Scientist: The target is a DUF4116 domain-containing protein from Clostridioides: MKYIKDQTEEMCLESIKQNPFTIYYVNEQLDEICREALRQNKNTIEYIKDKEKYLEEFDIKYLKKQGKVREVIAIKENEEWLFTVGCQFKMTKEKFIYRIHTDNGGFNLSLGINVHRKVYLNFLEQFD

The starting nanobody, numbered sequentially along its chain, is: EVQLVESGGGLVQAGGSLRLSCVASGITGGLIQMAWYRQPPGNERDWVATIVGSITAYADSVKGRFTVSRDNAKNTLYLQMNSLEPEDTATYYCWDDKRGIWGQGTLVTVSS

Predicted starting complex, target first:
């Protein structure tokens, strides 16, 4: 799958039935292919190019990248919302709040009042 | 005009406890997205704790000793500080992240 230049829809669907994360290697991410990957595991949204199309259907919450504000993907697992930001995979809300106050690399802590932090915290208000 | 006024600071011996209050006036919509910061003498303002909805997070230096809470009926944010250490000496500030407003601060001095 990984090195196949000419992919058919049937090949992609079969590959996704074996492992839904193979969506990463799909050249043309047709709707049914994306939906099949998401039905098997919502975390495949990370590798879907047109994420916003599927968010409401699969109850995925999403903060779009905005300048220095990083995109955030929120998925509910085992009755708990988990947040993914780059390589920070499936953080709890508490962990995410902690990181936006302490992580120097992604959250610009040097100014005291961080406008990027406000954007993340506003996004987090919808989660209890 | 929205204002935040901290109180409850003072002098306390190491191992002691204090409860800080931050009373908000002129607000609508409650205290949803709030934090405590502190500024040790001669140093920068450091994050202490944040509350967003029902979820709290704490700086490593205070986790397990400090508890942030609020009473929306009184428009008041609290910081319960237990097992105080001399390193906790600072001016403590209430921060309303949603509205972008600081309080005036309350001084906490922990003596050895």
């Amino acid at each position: 799958m990984k090195y196949i230049k000419d992919q058919t829809e049937e090949m992609c669907l079969e590959s996704i039935k074996q492992n839904p994360f193979t969506i990463y290697y799909v050249n043309e991410q047709l709707d049914e292919i994306c939906r099949e990957a998401l039905r098997q595991n919502k975390n495949t949204i990370e590798y879907i190019k047109d994420k916003e199309k599927y968010l409401e259907e699969f109850d995925i919450k999403y903060l779009k990248k905005q300048g220095k504000v990083r995109e955030v993907i929120a998925i509910k697992e085992n009755e708990e919302w988990l947040f993914t930001v780059g390589c920070q995979f499936k953080m709890t809300k508490e962990k995410f709040i902690y990181r936006i106050h302490t992580d120097n690399g992604g959250f610009n802590l040097s100014l005291g009042i961080n406008v990027h932090r406000k954007v993340y915290l506003n996004f987090l208000e919808q989660f209890d | 005009e929205v204002q935040l006024v901290e109180s409850g600071g003072g002098l306390v011996q190491a191992g002691g406890s204090l409860r800080l209050s931050c009373v908000a006036s002129g607000i609508t919509g409650g205290l949803i997205q709030m934090a405590w910061y502190r500024q040790p003498p001669g140093n920068e303002r450091d994050w202490v704790a944040t509350i967003v909805g029902s979820i709290t997070a704490y700086a490593d230096s205070v986790k397990g000793r400090f508890t942030v809470s609020r009473d929306n009926a009184k428009n008041t944010l609290y910081l319960q500080m237990n097992s105080l250490e001399p390193e906790d000496t600072a001016t403590y500030y209430c921060w309303d992240d949603k509205r972008g407003i600081w309080g005036q601060g309350t001084l906490v001095t922990v003596s050895s």

All structures and outcomes here are computed rather than measured, with changes in binding judged by how a structure predictor scores each variant's interface.

What does V52I/I55M/Y58I in the binder's CDR2 do?

Colleague: It is expected to hurt badly. In the starting design, Val52 rests against target Ile97 and Glu125, with a backbone hydrogen bond to Lys93. Binder Ile55 lies along target Lys93, Glu94 and Ile97, while Tyr58 only grazes target Tyr98. The variant has no reliable docking, perhaps because longer side chains at 52 and 55 fit poorly.

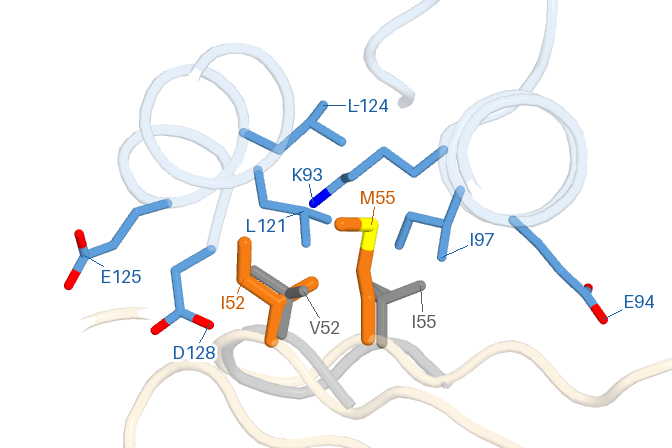
Binder V52I and I55M near target Lys93, Glu94 and Ile97, with old side chains gray, new ones orange and target residues blue. Each close-up shows one of several predicted models, with close polar atoms joined by dashes; some don't hold up in repeat predictions, and the text doesn't count them.

Scientist: What about T50K/V52A/I55M/K98R?

Colleague: By the score, it is far inferior. Binder Thr50, in CDR2, sits against target Ile97 and hydrogen-bonds to His101, and Lys98, in CDR3, forms a salt bridge with target Glu125. Arginine keeps that charge, but lysine may be too long for position 50. With no dependable pose, the cause stays open.

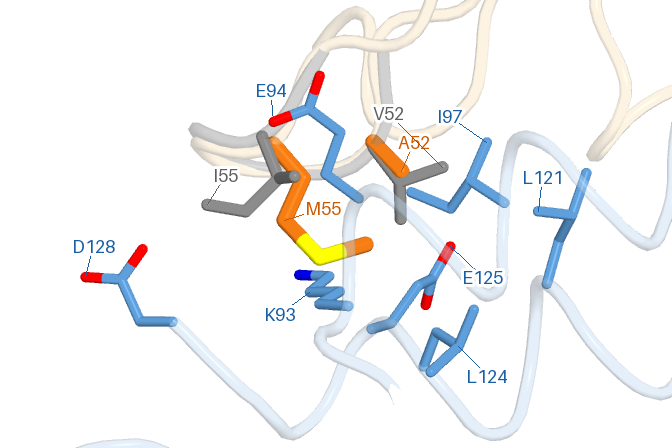
Binder I55M and V52A overlaid on the earlier pose, near target Lys93, Ile97 and Glu125.

Scientist: And T50L alone?

Colleague: That is also expected to hurt greatly, leaving no credible complex. Leucine is bulkier than threonine and lacks its hydroxyl, so I infer that the spot beside target Ile97 and His101 suits a small hydrogen-bonding side chain.

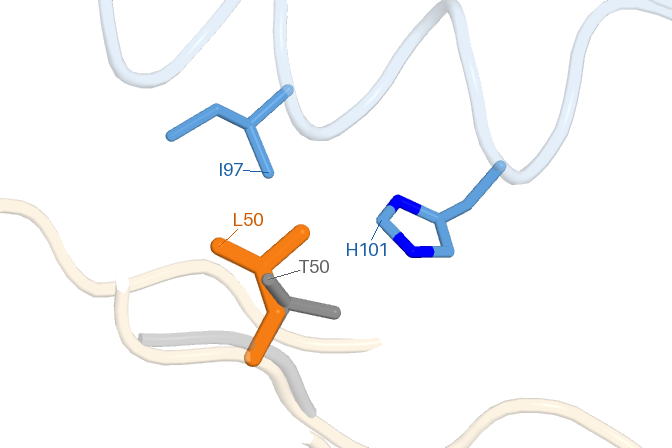
Binder T50L overlaid on the earlier pose, beside target Ile97 and His101.

Scientist: How does I32M/V52K/Y58F fare?

Colleague: It is much inferior by the score. Binder Ile32, in CDR1, normally leans on target Glu125, but this variant cannot be placed with confidence. Lysine at 52 would bring a charge near target Ile97 and the like-charged Lys93, a plausible problem that these combined replacements cannot establish.

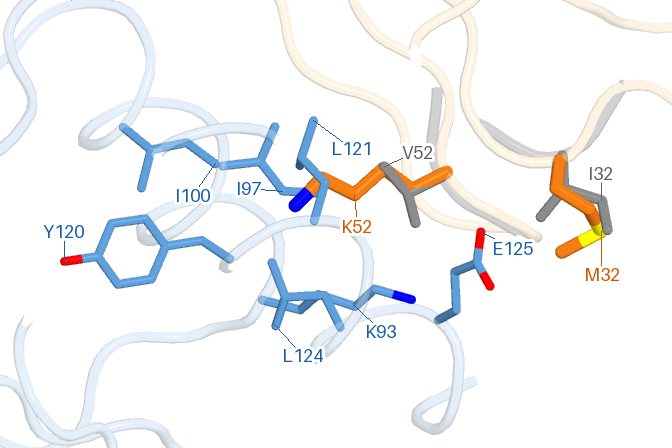
Binder V52K and I32M overlaid on the earlier pose, near target Lys93, Ile97 and Glu125.

Scientist: What happens with I32T/T50N/I55F/T56D?

Colleague: It is expected to hurt severely, and its docking is uncertain. Asparagine can hydrogen-bond but has a different shape from Thr50, and phenylalanine is bulkier than Ile55. Binder Thr56 just brushes target Glu94, which could repel an aspartate. Any of the replacements might contribute.

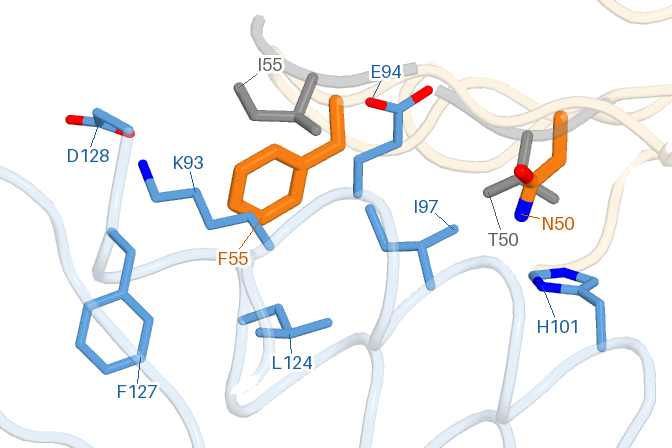
Binder I55F and T50N near target Lys93, Glu94, Ile97 and His101.

Scientist: And Q33V/G53K/D97T?

Colleague: This variant is superior by the score and becomes the working design. In CDR1, Val33 gives up glutamine's hydrogen bond to target Asn122 but packs against Glu125 as well as Leu121. Where Gly53 had no lasting contact, lysine forms a salt bridge with target Asp128 and a hydrogen bond to the Glu125 backbone. In CDR3, Thr97 keeps aspartate's contact with target Leu121 and adds Lys118. Closer packing and charge pairing may both contribute.

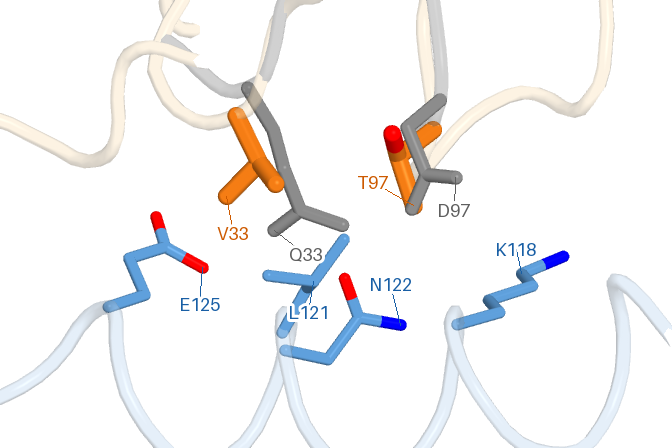
Binder Q33V and D97T near target Lys118, Leu121, Asn122 and Glu125.

Scientist: From there, what does V33L/T50Y/T56R/T97Y do?

Colleague: It is expected to hurt a great deal. Every replacement adds bulk, including at binder Val33 and Thr97, which already touch target Leu121, and at Thr50 beside target His101. Crowding is a reasonable guess, though there is no trustworthy pose to show it.

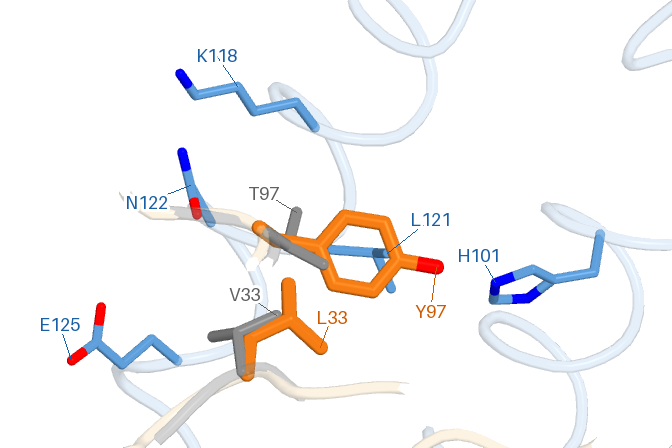
Binder T97Y and V33L overlaid on the earlier pose, near target Lys118, Leu121 and Glu125.

Scientist: How about V52E/I55Y/T56G?

Colleague: The score makes it far inferior, with no settled binding mode. Binder Val52 now nestles against target Lys93, Ile97 and Leu124, a largely nonpolar patch that may suit glutamate poorly. A large ring at 55 or a more flexible backbone at 56 could also disturb CDR2.

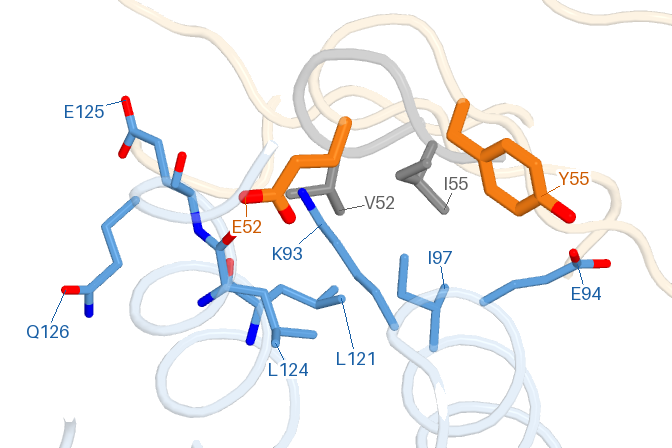
Binder V52E and I55Y overlaid on the earlier pose, near target Lys93, Ile97 and Leu124.

Scientist: What comes of K53I/Y58W/K98H?

Colleague: It is expected to hurt heavily, and no convincing complex emerges. Binder Lys53 and Lys98 pair with target Asp128 and Glu125, respectively. Isoleucine is uncharged and histidine mostly so, which probably forfeits those salt bridges, although tryptophan at 58 may share the blame.

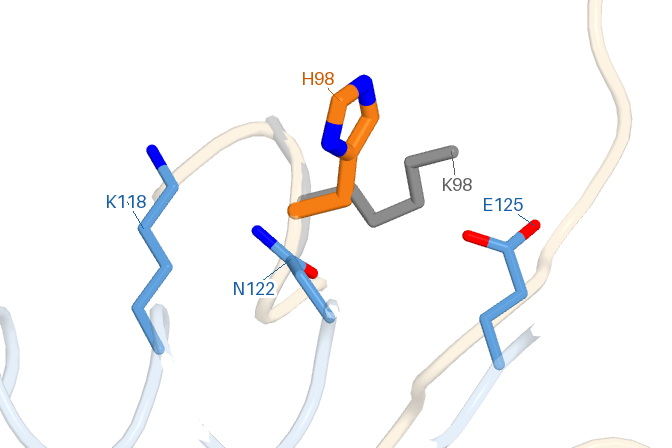
Binder K98H overlaid on the earlier pose, near target Lys118, Asn122 and Glu125.

Scientist: And I32E by itself?

Colleague: It is far inferior by the score. Isoleucine's packing against target Glu125 gives way to an uncertain pose. Glutamate would set one negative charge beside another, so repulsion is the likely explanation.

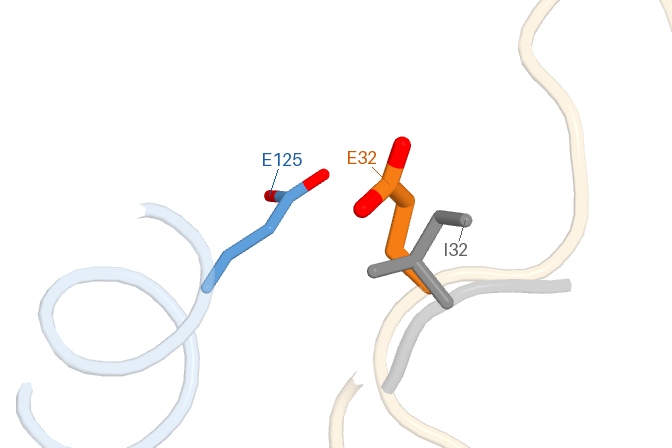
Binder I32E overlaid on the earlier pose, beside target Glu125.

Scientist: What does I55P do?

Colleague: The score is about unchanged, so Ile55 stays. Proline still touches target Lys93 and Glu94 but not Ile97, and the salt bridge from binder Lys63 to target Glu94 disappears. Meanwhile, binder Thr50 reaches target Leu121, and the backbone of binder Ser54 hydrogen-bonds to target Lys93. These shifts may cancel out.

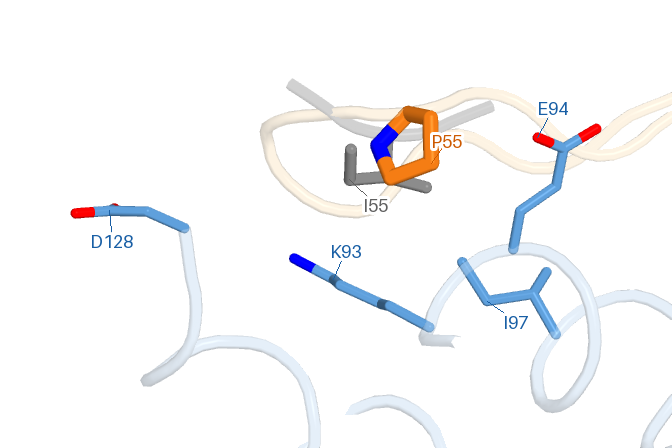
Binder I55P near target Lys93, Glu94 and Ile97.

Scientist: And T50V/V52P/Y58K?

Colleague: That is expected to hurt sharply, with no reliable placement. Valine matches Thr50 in size but cannot make its hydrogen bond to target His101. Proline at 52 constrains a backbone that hydrogen-bonds to target Lys93. Either could matter, as could the new charge at 58.

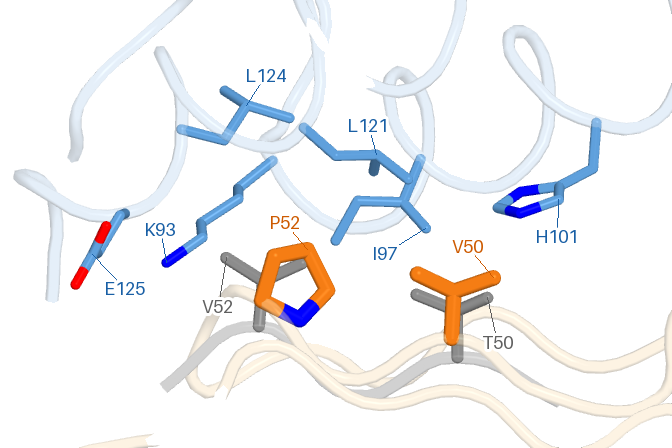
Binder V52P and T50V overlaid on the earlier pose, near target Lys93, Ile97 and His101.

Scientist: How does T56I compare?

Colleague: It is expected to help, and Ile56 joins the working design. Like threonine, it only skims target Glu94, so its own contacts do not explain the gain. Binder Thr50 now also packs against target Leu121, hinting at a subtle change in how CDR2 sits.

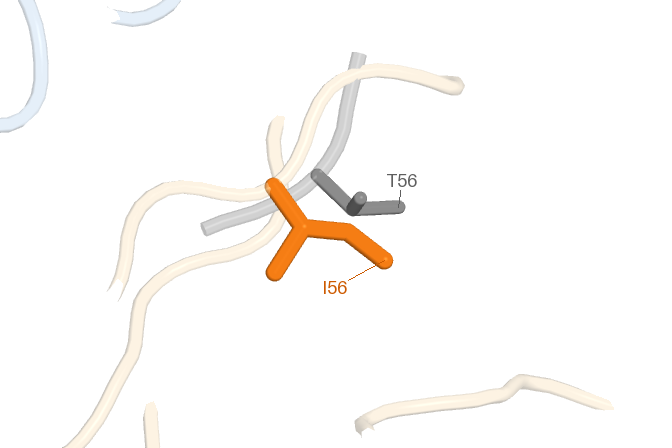
Binder T56I, with no target residue close enough to draw.

Scientist: What about G29S/I32N/K53R/G100S?

Colleague: The score rates it superior, and the whole set is carried forward. Asn32 stays against target Glu125 and adds a hydrogen bond that isoleucine could not make. Arg53 keeps lysine's salt bridge to target Asp128, packs against that residue and Glu125, and hydrogen-bonds to the Glu125 backbone. In CDR3, Ser100 hydrogen-bonds to target Lys118 where glycine had no stable contact, while Ser29 in CDR1 remains unengaged.

Binder Val52 also regains target Glu125, and Ser54 its hydrogen bond to target Asp128. The richer polar network probably helps, but no single replacement can be credited.

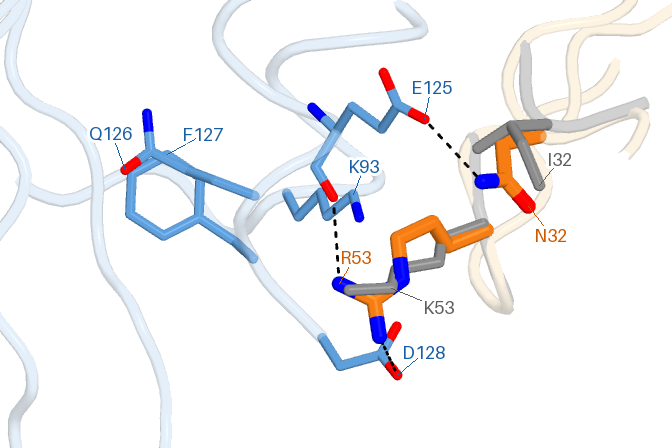
Binder K53R and I32N near target Glu125 and Asp128.

Scientist: And V33Q/I56T/T97E/S100G?

Colleague: It is inferior by the score, so the working design stands. Gln33 hydrogen-bonds to target Asn122 and Glu125, and Glu97 trades packing on target Lys118 for a salt bridge to Arg117, which binder Tyr37 also hydrogen-bonds. But Gly100 loses the bond to target Lys118, and Thr56 undoes a favorable replacement. Packing is lost too, between binder Thr50, Val52 and Lys98 and target Leu121, Leu124 and Glu125, respectively. The new polar contacts apparently fail to compensate.

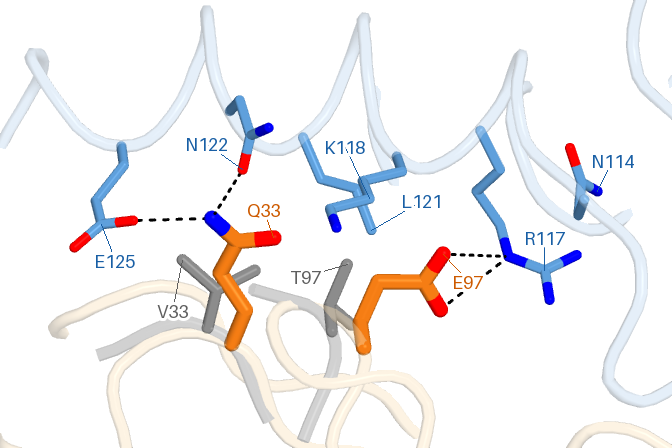
Binder T97E and V33Q near target Arg117, Leu121, Asn122 and Glu125.

Scientist: What does I56V do?

Colleague: It makes no real difference to the score, and Ile56 is kept. Valine likewise hardly reaches target Glu94, suggesting that either branched, nonpolar side chain serves here.

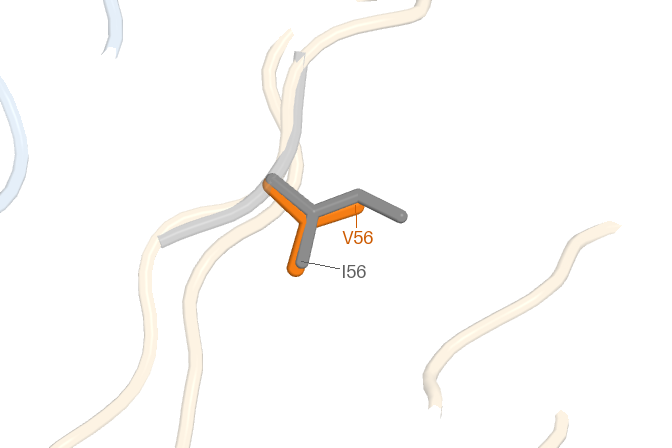
Binder I56V, with no target residue near enough to be shown.

Scientist: Which design is best overall?

Colleague: The one carrying G29S/I32N/Q33V/G53R/T56I/D97T/G100S. It is far superior to the start by the score, with a confidently predicted interface. Its sequence is: EVQLVESGGGLVQAGGSLRLSCVASGITSGLNVMAWYRQPPGNERDWVATIVRSIIAYADSVKGRFTVSRDNAKNTLYLQMNSLEPEDTATYYCWDTKRSIWGQGTLVTVSS

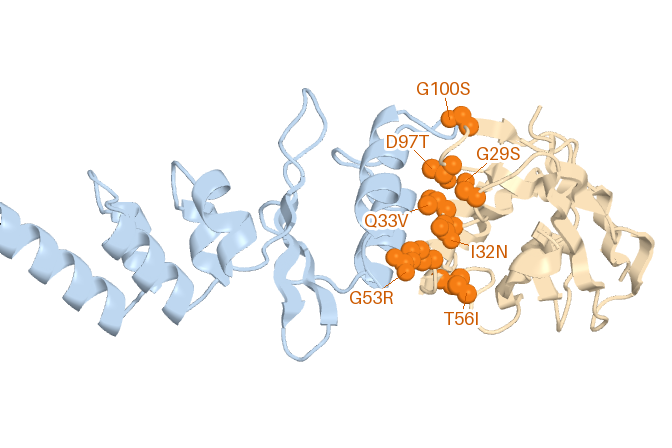
The final complex, with the target pale blue, the binder pale orange and side chains that differ from the start as orange spheres.

Scientist: What does this target want from a binder?

Colleague: The predictions favor compact side chains against its Ile97, Leu121 and Leu124, supplied by binder Val33, Thr50, Val52 and Thr97. Thr50 also hydrogen-bonds to target His101, as does framework Trp47, while framework Asp60 and Lys63 engage target Tyr98 and Glu94.

Around target Glu125 and Asp128, they favor positive charges and hydrogen-bond donors: binder Arg53, Lys98, Asn32 and Ser54. Binder Ser100 offers a small polar partner for target Lys118. Position 56 does well with isoleucine or valine, and 55 tolerates proline.

The clearest things to avoid are leucine at 50 and a negative charge at 32. Every variant that alters Val52 or Tyr58, enlarges position 55 or removes the positive charges at 53 and 98 also scores far lower, but always with other replacements present, so those warnings are less certain.